# Edits to a nanobody against a Mesorhizobium DUF982 protein

Target, a DUF982 domain-containing protein from an unclassified Mesorhizobium: MTKKSFGRPVPILVGLGFPRHVENIWQAYDVLNEWPSRGPAHKAAFDACRAGLADEVDAETVRAAFEAFARKAGILAHDVAAEIPGRHQSHCGSRRRLKCPAGHVTC

Starting nanobody, numbered sequentially like the target: EVKLVESGGGLVQPGGSLRLSCAASGSTSPFLFMGWYRQTPGKQRDLVADITINGDIRYGDSVKGRFTISRDNTKNTVYLQMNSLKPEDTAVYYCYGFLRGGGTYWGQGTQVTVSS

In silico complex, binder last:
């Protein structure tokens, strides 16, 4: 059976919070299926996903196409400094602690 | 029981047209994508076309511009309009579809023969 998992996840930054890790062809498929724009990079990645699911190409070929899409879309997490220390906007949780009233964060 | 049933195959002259249909039967979720592969004796199966539930399409290189795939999600049915048919299009055409969770389904195949 042809492997559907990526050797390394593709970390993407969509919406708020920490990167989402795309680990296999099915997860890449779901991202692409829900994506609002259908430009050339999207088409290439989605074609690759279906080819991978049909055993036409291996998972690493699909990963490369998906990563290229994520880069073009500006959501590839390591291009967006997602691992910068101090980028945790909630050191002790939400900003509800401006006066730091006993929250769930150990301040 | 999920079944895919092809129809519309047959004999046609070069330059002619055929329309294939593939209907899914059985109590099932909508297919994420559906399409066709074709196979000639002694050769590997080739992609003809597929289409996602949202209308995203890919074509095999040898059929681009001549074949058109479409889908009716309410009938769980996919169609292939084949125009400008050539002798090299002669093959058994197999419908296929994918369900969420990796399930793959194949039809029995329908013969298309392009000959004078």
């Amino acid at each position: 059976m042809t492997k559907k998992s990526f050797g390394r996840p593709v970390p993407i930054l969509v919406g708020l919070g920490f990167p989402r890790h795309v680990e296999n062809i099915w997860q890449a498929y779901d991202v692409l299926n829900e994506w609002p724009s259908r430009g050339p990079a999207h088409k290439a990645a989605f074609d690759a996903c279906r080819a991978g699911l049909a055993d036409e190409v291996d998972a690493e070929t699909v990963r490369a196409a998906f990563e290229a899409f994520a880069r073009k879309a500006g959501i590839l997490a390591h291009d967006v400094a997602a691992e910068i220390p101090g980028r945790h906007q909630s050191h002790c949780g939400s900003r509800r602690r401006l006066k730091c009233p006993a929250g769930h964060v150990t301040c | 029981e999920v079944k895919l049933v092809e129809s519309g195959g047959g004999l046609v002259q070069p330059g002619g047209s055929l329309r294939l249909s593939c209907a899914a039967s059985g109590s099932t979720s909508p297919f994420l994508f559906m399409g066709w592969y074709r196979q000639t004796p002694g050769k590997q199966r080739d992609l003809v076309a597929d289409i996602t539930i949202n209308g995203d399409i890919r074509y095999g290189d040898s059929v681009k511009g001549r074949f058109t795939i479409s889908r009716d999600n309410t009938k769980n049915t996919v169609y292939l309009q084949m125009n400008s048919l050539k002798p090299e299009d002669t093959a058994v055409y197999y419908c296929y579809g994918f369900l969420r969770g990796g399930g793959t389904y194949w039809g029995q195949g329908t013969q298309v023969t392009v000959s004078s």

All structures and effects on binding are computed predictions, presumably reasonable but not measured.

## Step 1: R58P

R58P rendered the binder far less potent in the prediction than the parent, the best design so far. In CDR2, R58 had lain against target D47, R50 and A51 and formed a salt bridge with target E56, despite the nearby like charge of R50. Proline removed the charge and constrained the backbone, and no reliable pose emerged.

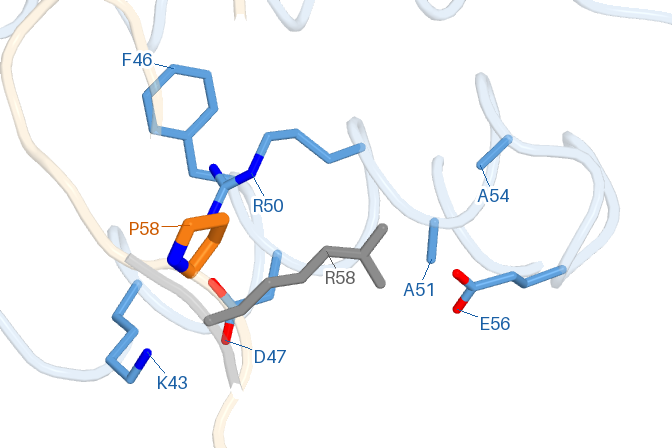
R58P overlaid on the parent's pose near target D47, R50 and E56, with the old side chain gray, the new one orange and target residues blue. Dashes in these pictures mark polar contacts in a single prediction; a bond that most other predictions lack is treated as absent in the text.

## Step 2: D50L

The predicted verdict on D50L was strongly destabilizing for binding. The CDR2 aspartate had formed a salt bridge with target R50. Leucine could not offset that arginine's charge, which may explain why the variant could not be placed with confidence.

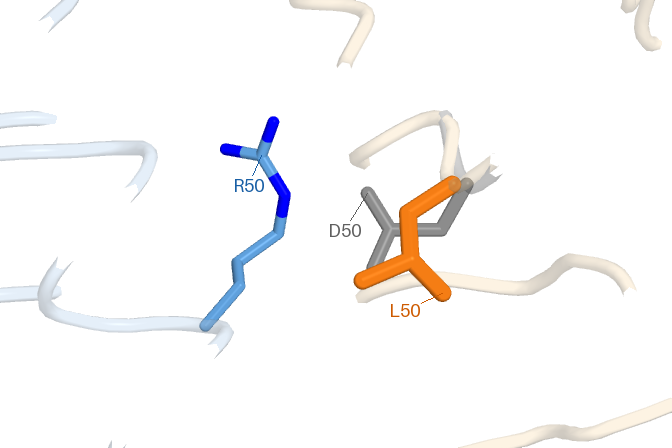
D50L overlaid on the parent's pose beside target R50.

## Step 3: D56L

With D56L in place, the modelled binder fell far behind the parent. D56, also in CDR2, had rested against target R38 and F46 and paired with the charge of R38. Leucine might suit the aromatic ring but offered no such pairing, and the pose became uncertain.

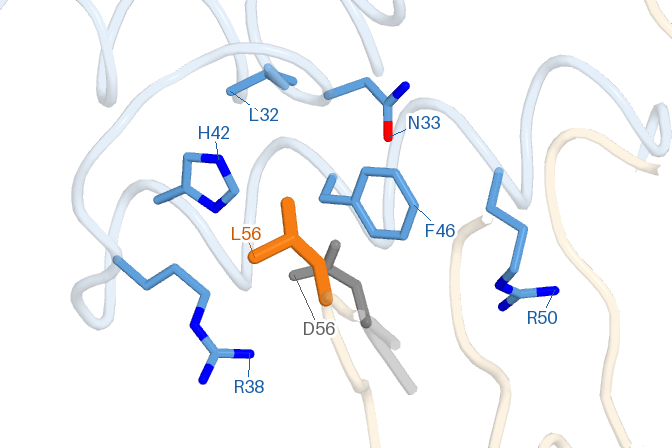
D56L with target R38, H42, F46 and R50.

## Step 4: T52I/F98V/R100Y

T52I/F98V/R100Y lowered predicted potency. In CDR2, I52 kept threonine's contacts with target F46 and R50. In CDR3, V98 retained target L53 and exchanged A54 for W26, while Y100 replaced a salt bridge to target D30 with a hydrogen bond and packing against D30 and W26.

Binder D56 gained bonds to target R50, but hydrogen bonds from binder L32 to target Y29 and binder N54 to target N33 disappeared. No single edit could be blamed, and the parent was kept.

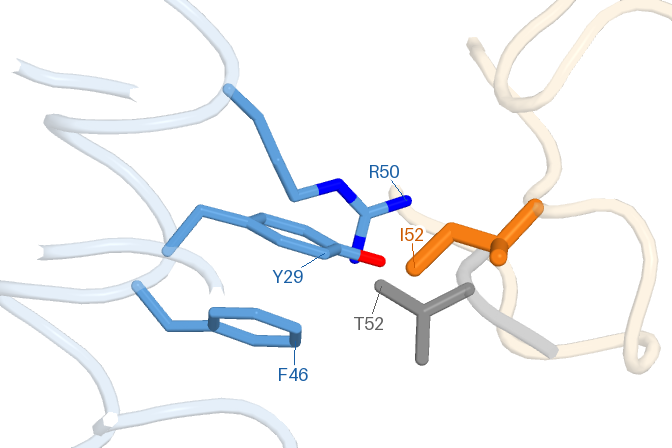
T52I with target Y29, F46 and R50.

## Step 5: R58Y

R58Y was computed to be strongly destabilizing for binding, and gave no dependable pose. Tyrosine offered bulk but no charge, suggesting that size could not replace arginine between target D47 and E56.

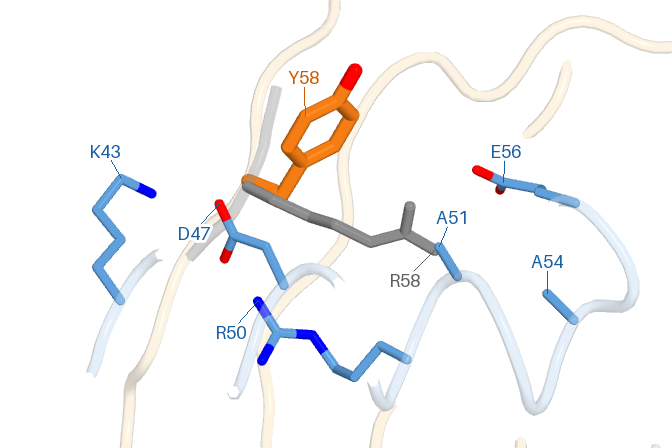
R58Y overlaid on the parent's pose near target D47, R50 and E56.

## Step 6: R58N

Carrying R58N, the binder was predicted to underperform the parent by a wide margin, again without a trustworthy pose. Asparagine is polar but short and neutral, so hydrogen bonding alone seemed insufficient near these acidic target residues.

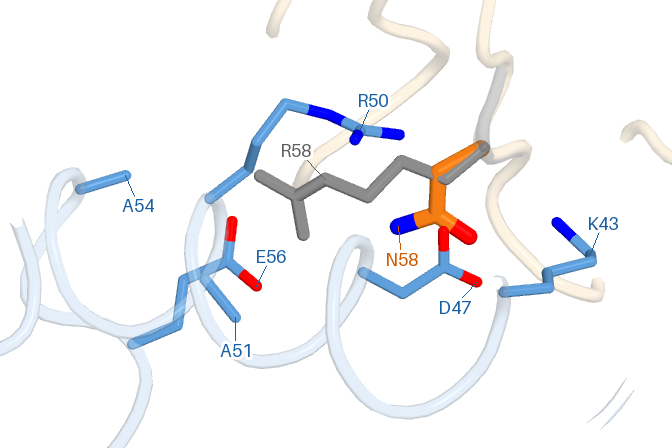
R58N overlaid on the parent's pose near target D47, R50 and E56.

## Step 7: N54K

N54K made the binder more potent in the prediction. The CDR2 asparagine had hydrogen-bonded to both the backbone and side chain of target N33. Lysine kept the backbone bond, lay along N33 and reached target E34. That new salt bridge probably outweighed the lost hydrogen bond, and the variant became the parent.

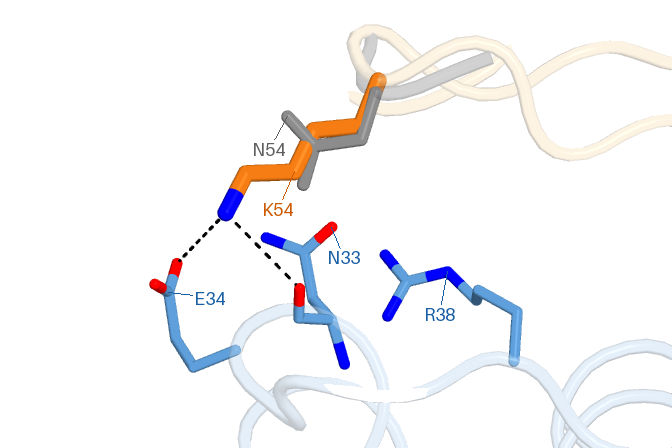
N54K with target N33, E34 and R38.

## Step 8: T104V

The computed effect of T104V on binding was about neutral. The CDR3 threonine had only grazed target L53, and the similarly sized valine made no lasting contact. Binder F98 lost touch with target A54 at little apparent cost. The parent was unchanged.

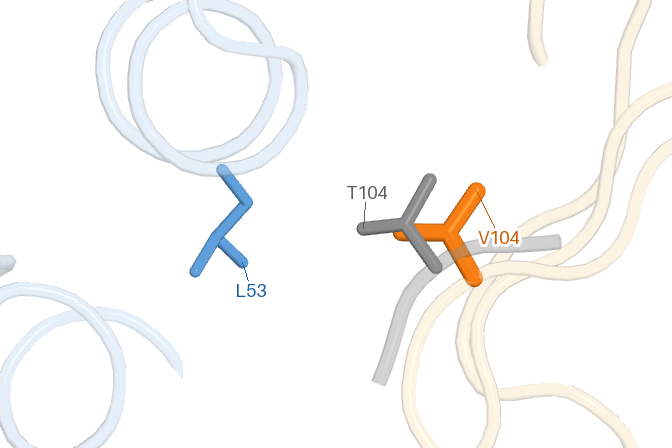
T104V beside target L53.

## Step 9: F98V

With F98V in place, the binder was predicted to outbind the parent. Phenylalanine had contacted target L53 and A54, whereas valine lay against W26. The smaller hydrophobic side chain may have let CDR3 settle more favorably, although the contacts alone did not explain the gain. This edit, earlier part of the unfavorable combination in step 4, was carried forward with N54K.

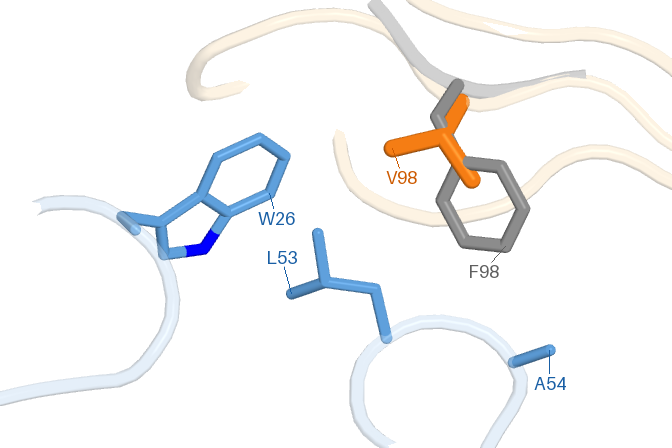
F98V with target W26, L53 and A54.

## Step 10: D56H/R100S/G101R

D56H/R100S/G101R sharply reduced predicted potency. H56 stayed against target R38 and F46, but a hydrogen bond to R38 replaced the salt bridge. S100 lost the pairing with target D30, R101 found no stable partner, and binder L32 lost its backbone hydrogen bond to target Y29. The missing charge pairs were plausible causes, though their effects could not be separated.

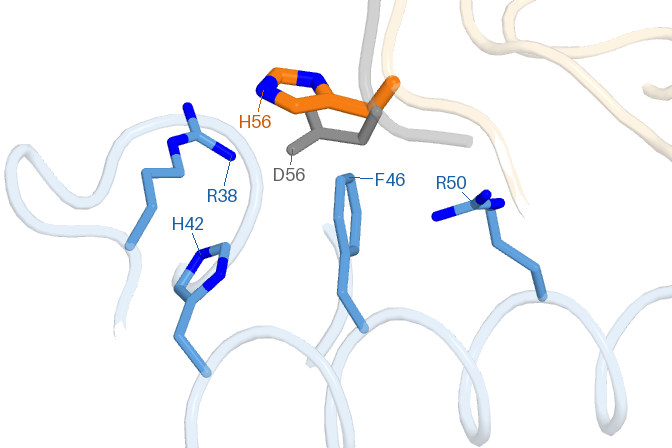
D56H with target R38, H42, F46 and R50.

## Step 11: G102Q

G102Q was judged roughly neutral for predicted binding. Neither glycine nor glutamine at this CDR3 position engaged the target consistently, and the edit was not retained.

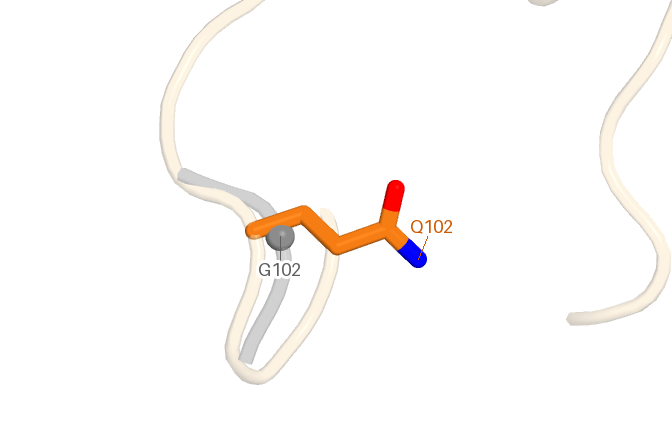
G102Q, with no target residue near enough to draw.

## Step 12: L32D/F33W/D56E

With L32D/F33W/D56E, the modelled binder performed far below the parent. In CDR1, L32 had nestled against target W26 and Y29, and aspartate, a poor match for aromatic surfaces, lost both. W33 preserved phenylalanine's contacts with target Y29, R50 and L53.

Binder E56 remained acidic but lost target R38 and F46, making only a backbone hydrogen bond to target R50. Binder I57 also lost its backbone bond to target K43. Either L32D or D56E could have been costly, and F33W was not tested alone.

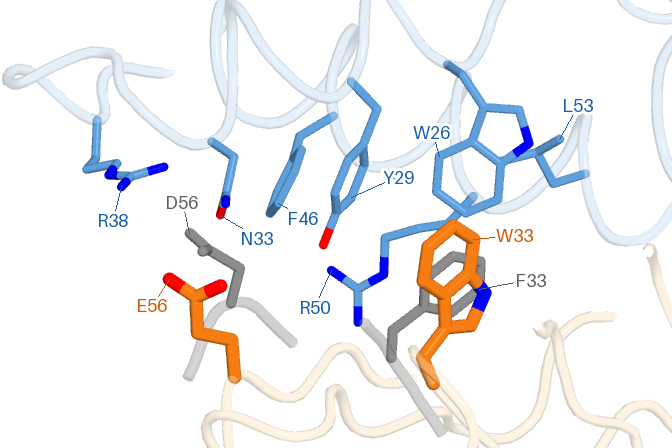
F33W and D56E with target W26, Y29, R38, F46, R50 and L53.

## Step 13: D50W

D50W left the binder much less potent in the prediction, with no credible pose. Like leucine, tryptophan removed the salt bridge to target R50. The shared result with side chains of such different size pointed to the lost charge.

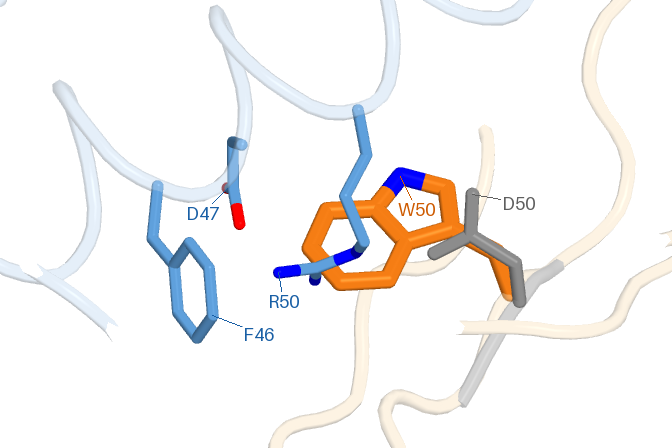
D50W overlaid on the parent's pose near target F46, D47 and R50.

## Step 14: G101Y

The prediction classed G101Y as about neutral for binding. The CDR3 glycine had brushed target W26, and tyrosine formed no persistent contact, although neighboring binder R100 now leaned on W26. The parent was kept.

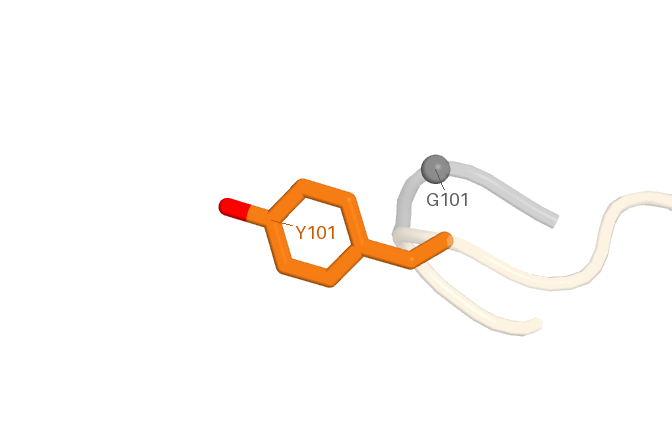
G101Y, with no target residue near enough to draw.

## Step 15: D56S

With D56S in place, the binder was expected to fall far short of the parent. Serine still touched target F46 but lost R38 altogether. Together with D56L, this suggested that the salt bridge mattered more than either small size or hydrophobic contact.

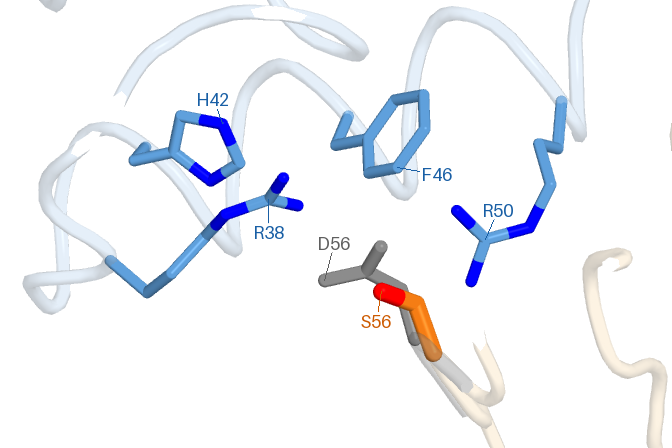
D56S with target R38, H42, F46 and R50.

## Step 16: D56T/I57L/Y96W

D56T/I57L/Y96W greatly lowered predicted potency. T56 kept only target F46, and L57 lost isoleucine's backbone hydrogen bond to target K43. In CDR3, W96 added target L53 to tyrosine's contact with A54, while binder framework Y37 stopped packing against target E56. Losing target R38 might have been enough, as step 15 suggested, but the edits were not separated.

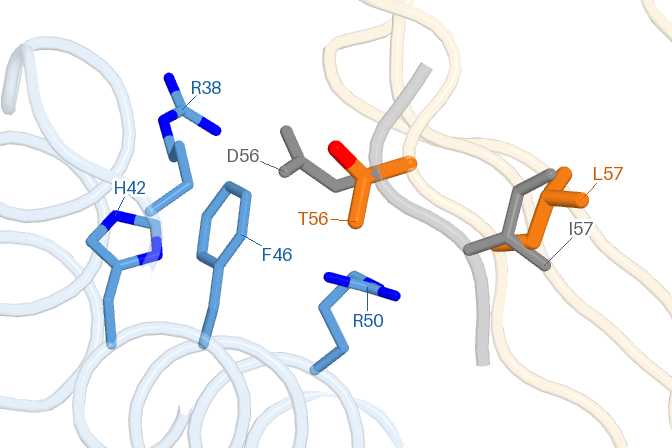
D56T and I57L with target R38, H42, F46 and R50.

## Step 17: R58K

The predicted verdict on R58K was about neutral for binding. Arginine in this parent touched target D47, R50 and A51 without bridging to E56, and lysine kept only D47. Binder R45, D50 and R100 gained packing against target E56, R50 and W26, respectively. Since proline, tyrosine and asparagine had all fared badly, a long, positive side chain appeared to be the requirement. Arginine was retained.

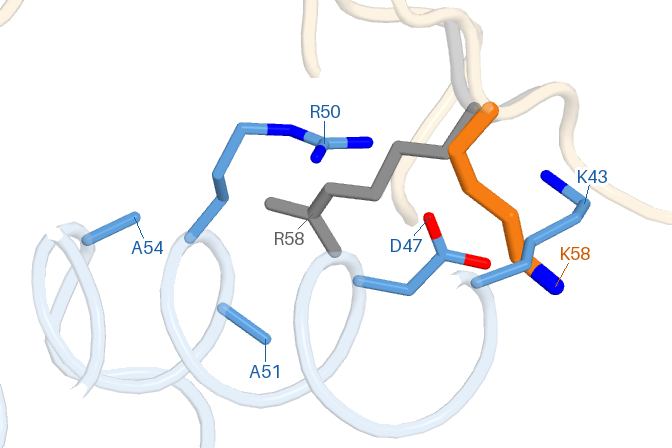
R58K with target K43, D47, R50, A51 and A54.

## Step 18: Y96F

Bearing Y96F, the modelled binder roughly matched the parent. Removing the hydroxyl ended the contact with target A54, which therefore seemed to contribute little. The edit was not carried forward.

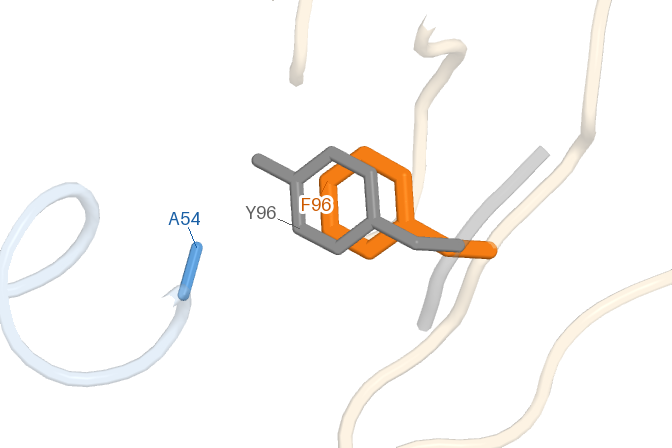
Y96F beside target A54.

## Step 19: G101Y/G102Q/T104V

G101Y/G102Q/T104V raised predicted potency. Y101 now lay against target W26, and Q102 lightly touched the same ring. V104 gave up the hydrogen bond that threonine made to the backbone of target L53 in this parent and instead met target A54.

Each edit had been about neutral alone, although T104V was tested before F98V was adopted. Together they may have reshaped CDR3 to cover more hydrophobic surface, and all three were kept.

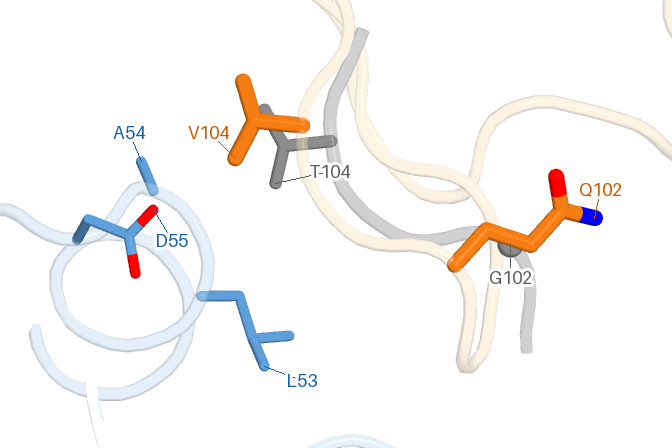
T104V and G102Q with target L53, A54 and D55.

## Final design: N54K/F98V/G101Y/G102Q/T104V

The best design overall had a confidently modelled interface and was predicted to bind far better than the start.

Final sequence: EVKLVESGGGLVQPGGSLRLSCAASGSTSPFLFMGWYRQTPGKQRDLVADITIKGDIRYGDSVKGRFTISRDNTKNTVYLQMNSLKPEDTAVYYCYGVLRYQGVYWGQGTQVTVSS

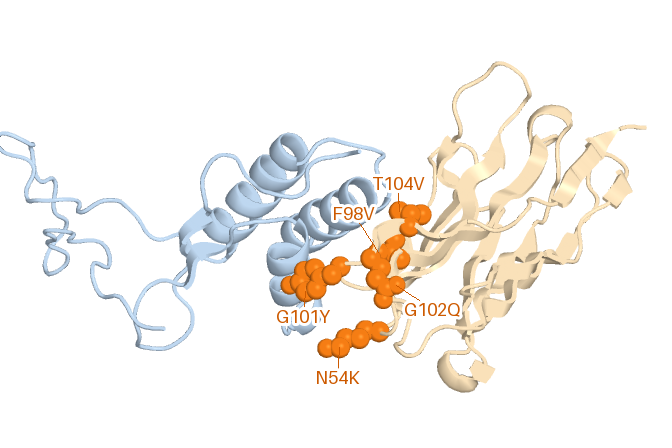
The final complex, with the target pale blue, the binder pale orange and side chains differing from the start as orange spheres.

## What the target wants from a binder

The predictions favored complementary charges in CDR2: aspartate at binder 50 for target R50, aspartate at 56 for target R38, arginine or lysine at 58 near target D47 and E56, and lysine at 54 for target E34. Every uncharged replacement tested alone at binder 50, 56 or 58 was strongly disfavored, and glutamate at 56 did not reproduce aspartate's pairing in its one combination.

Around target W26, Y29, L53 and A54, the models favored hydrophobic cover from binder L32, F33, a compact V98, and Y101 and V104 introduced together with Q102. Binder R100 paired with target D30, T52 lay against target F46 and R50, and framework Y37 hydrogen-bonded to target E56, though none was tested alone.

The predictions thus argued against trading the CDR2 salt bridges for bulk or neutral polarity and, less firmly, against an acid at binder 32. CDR3 was more tolerant, and edits that were neutral there singly could be favorable together.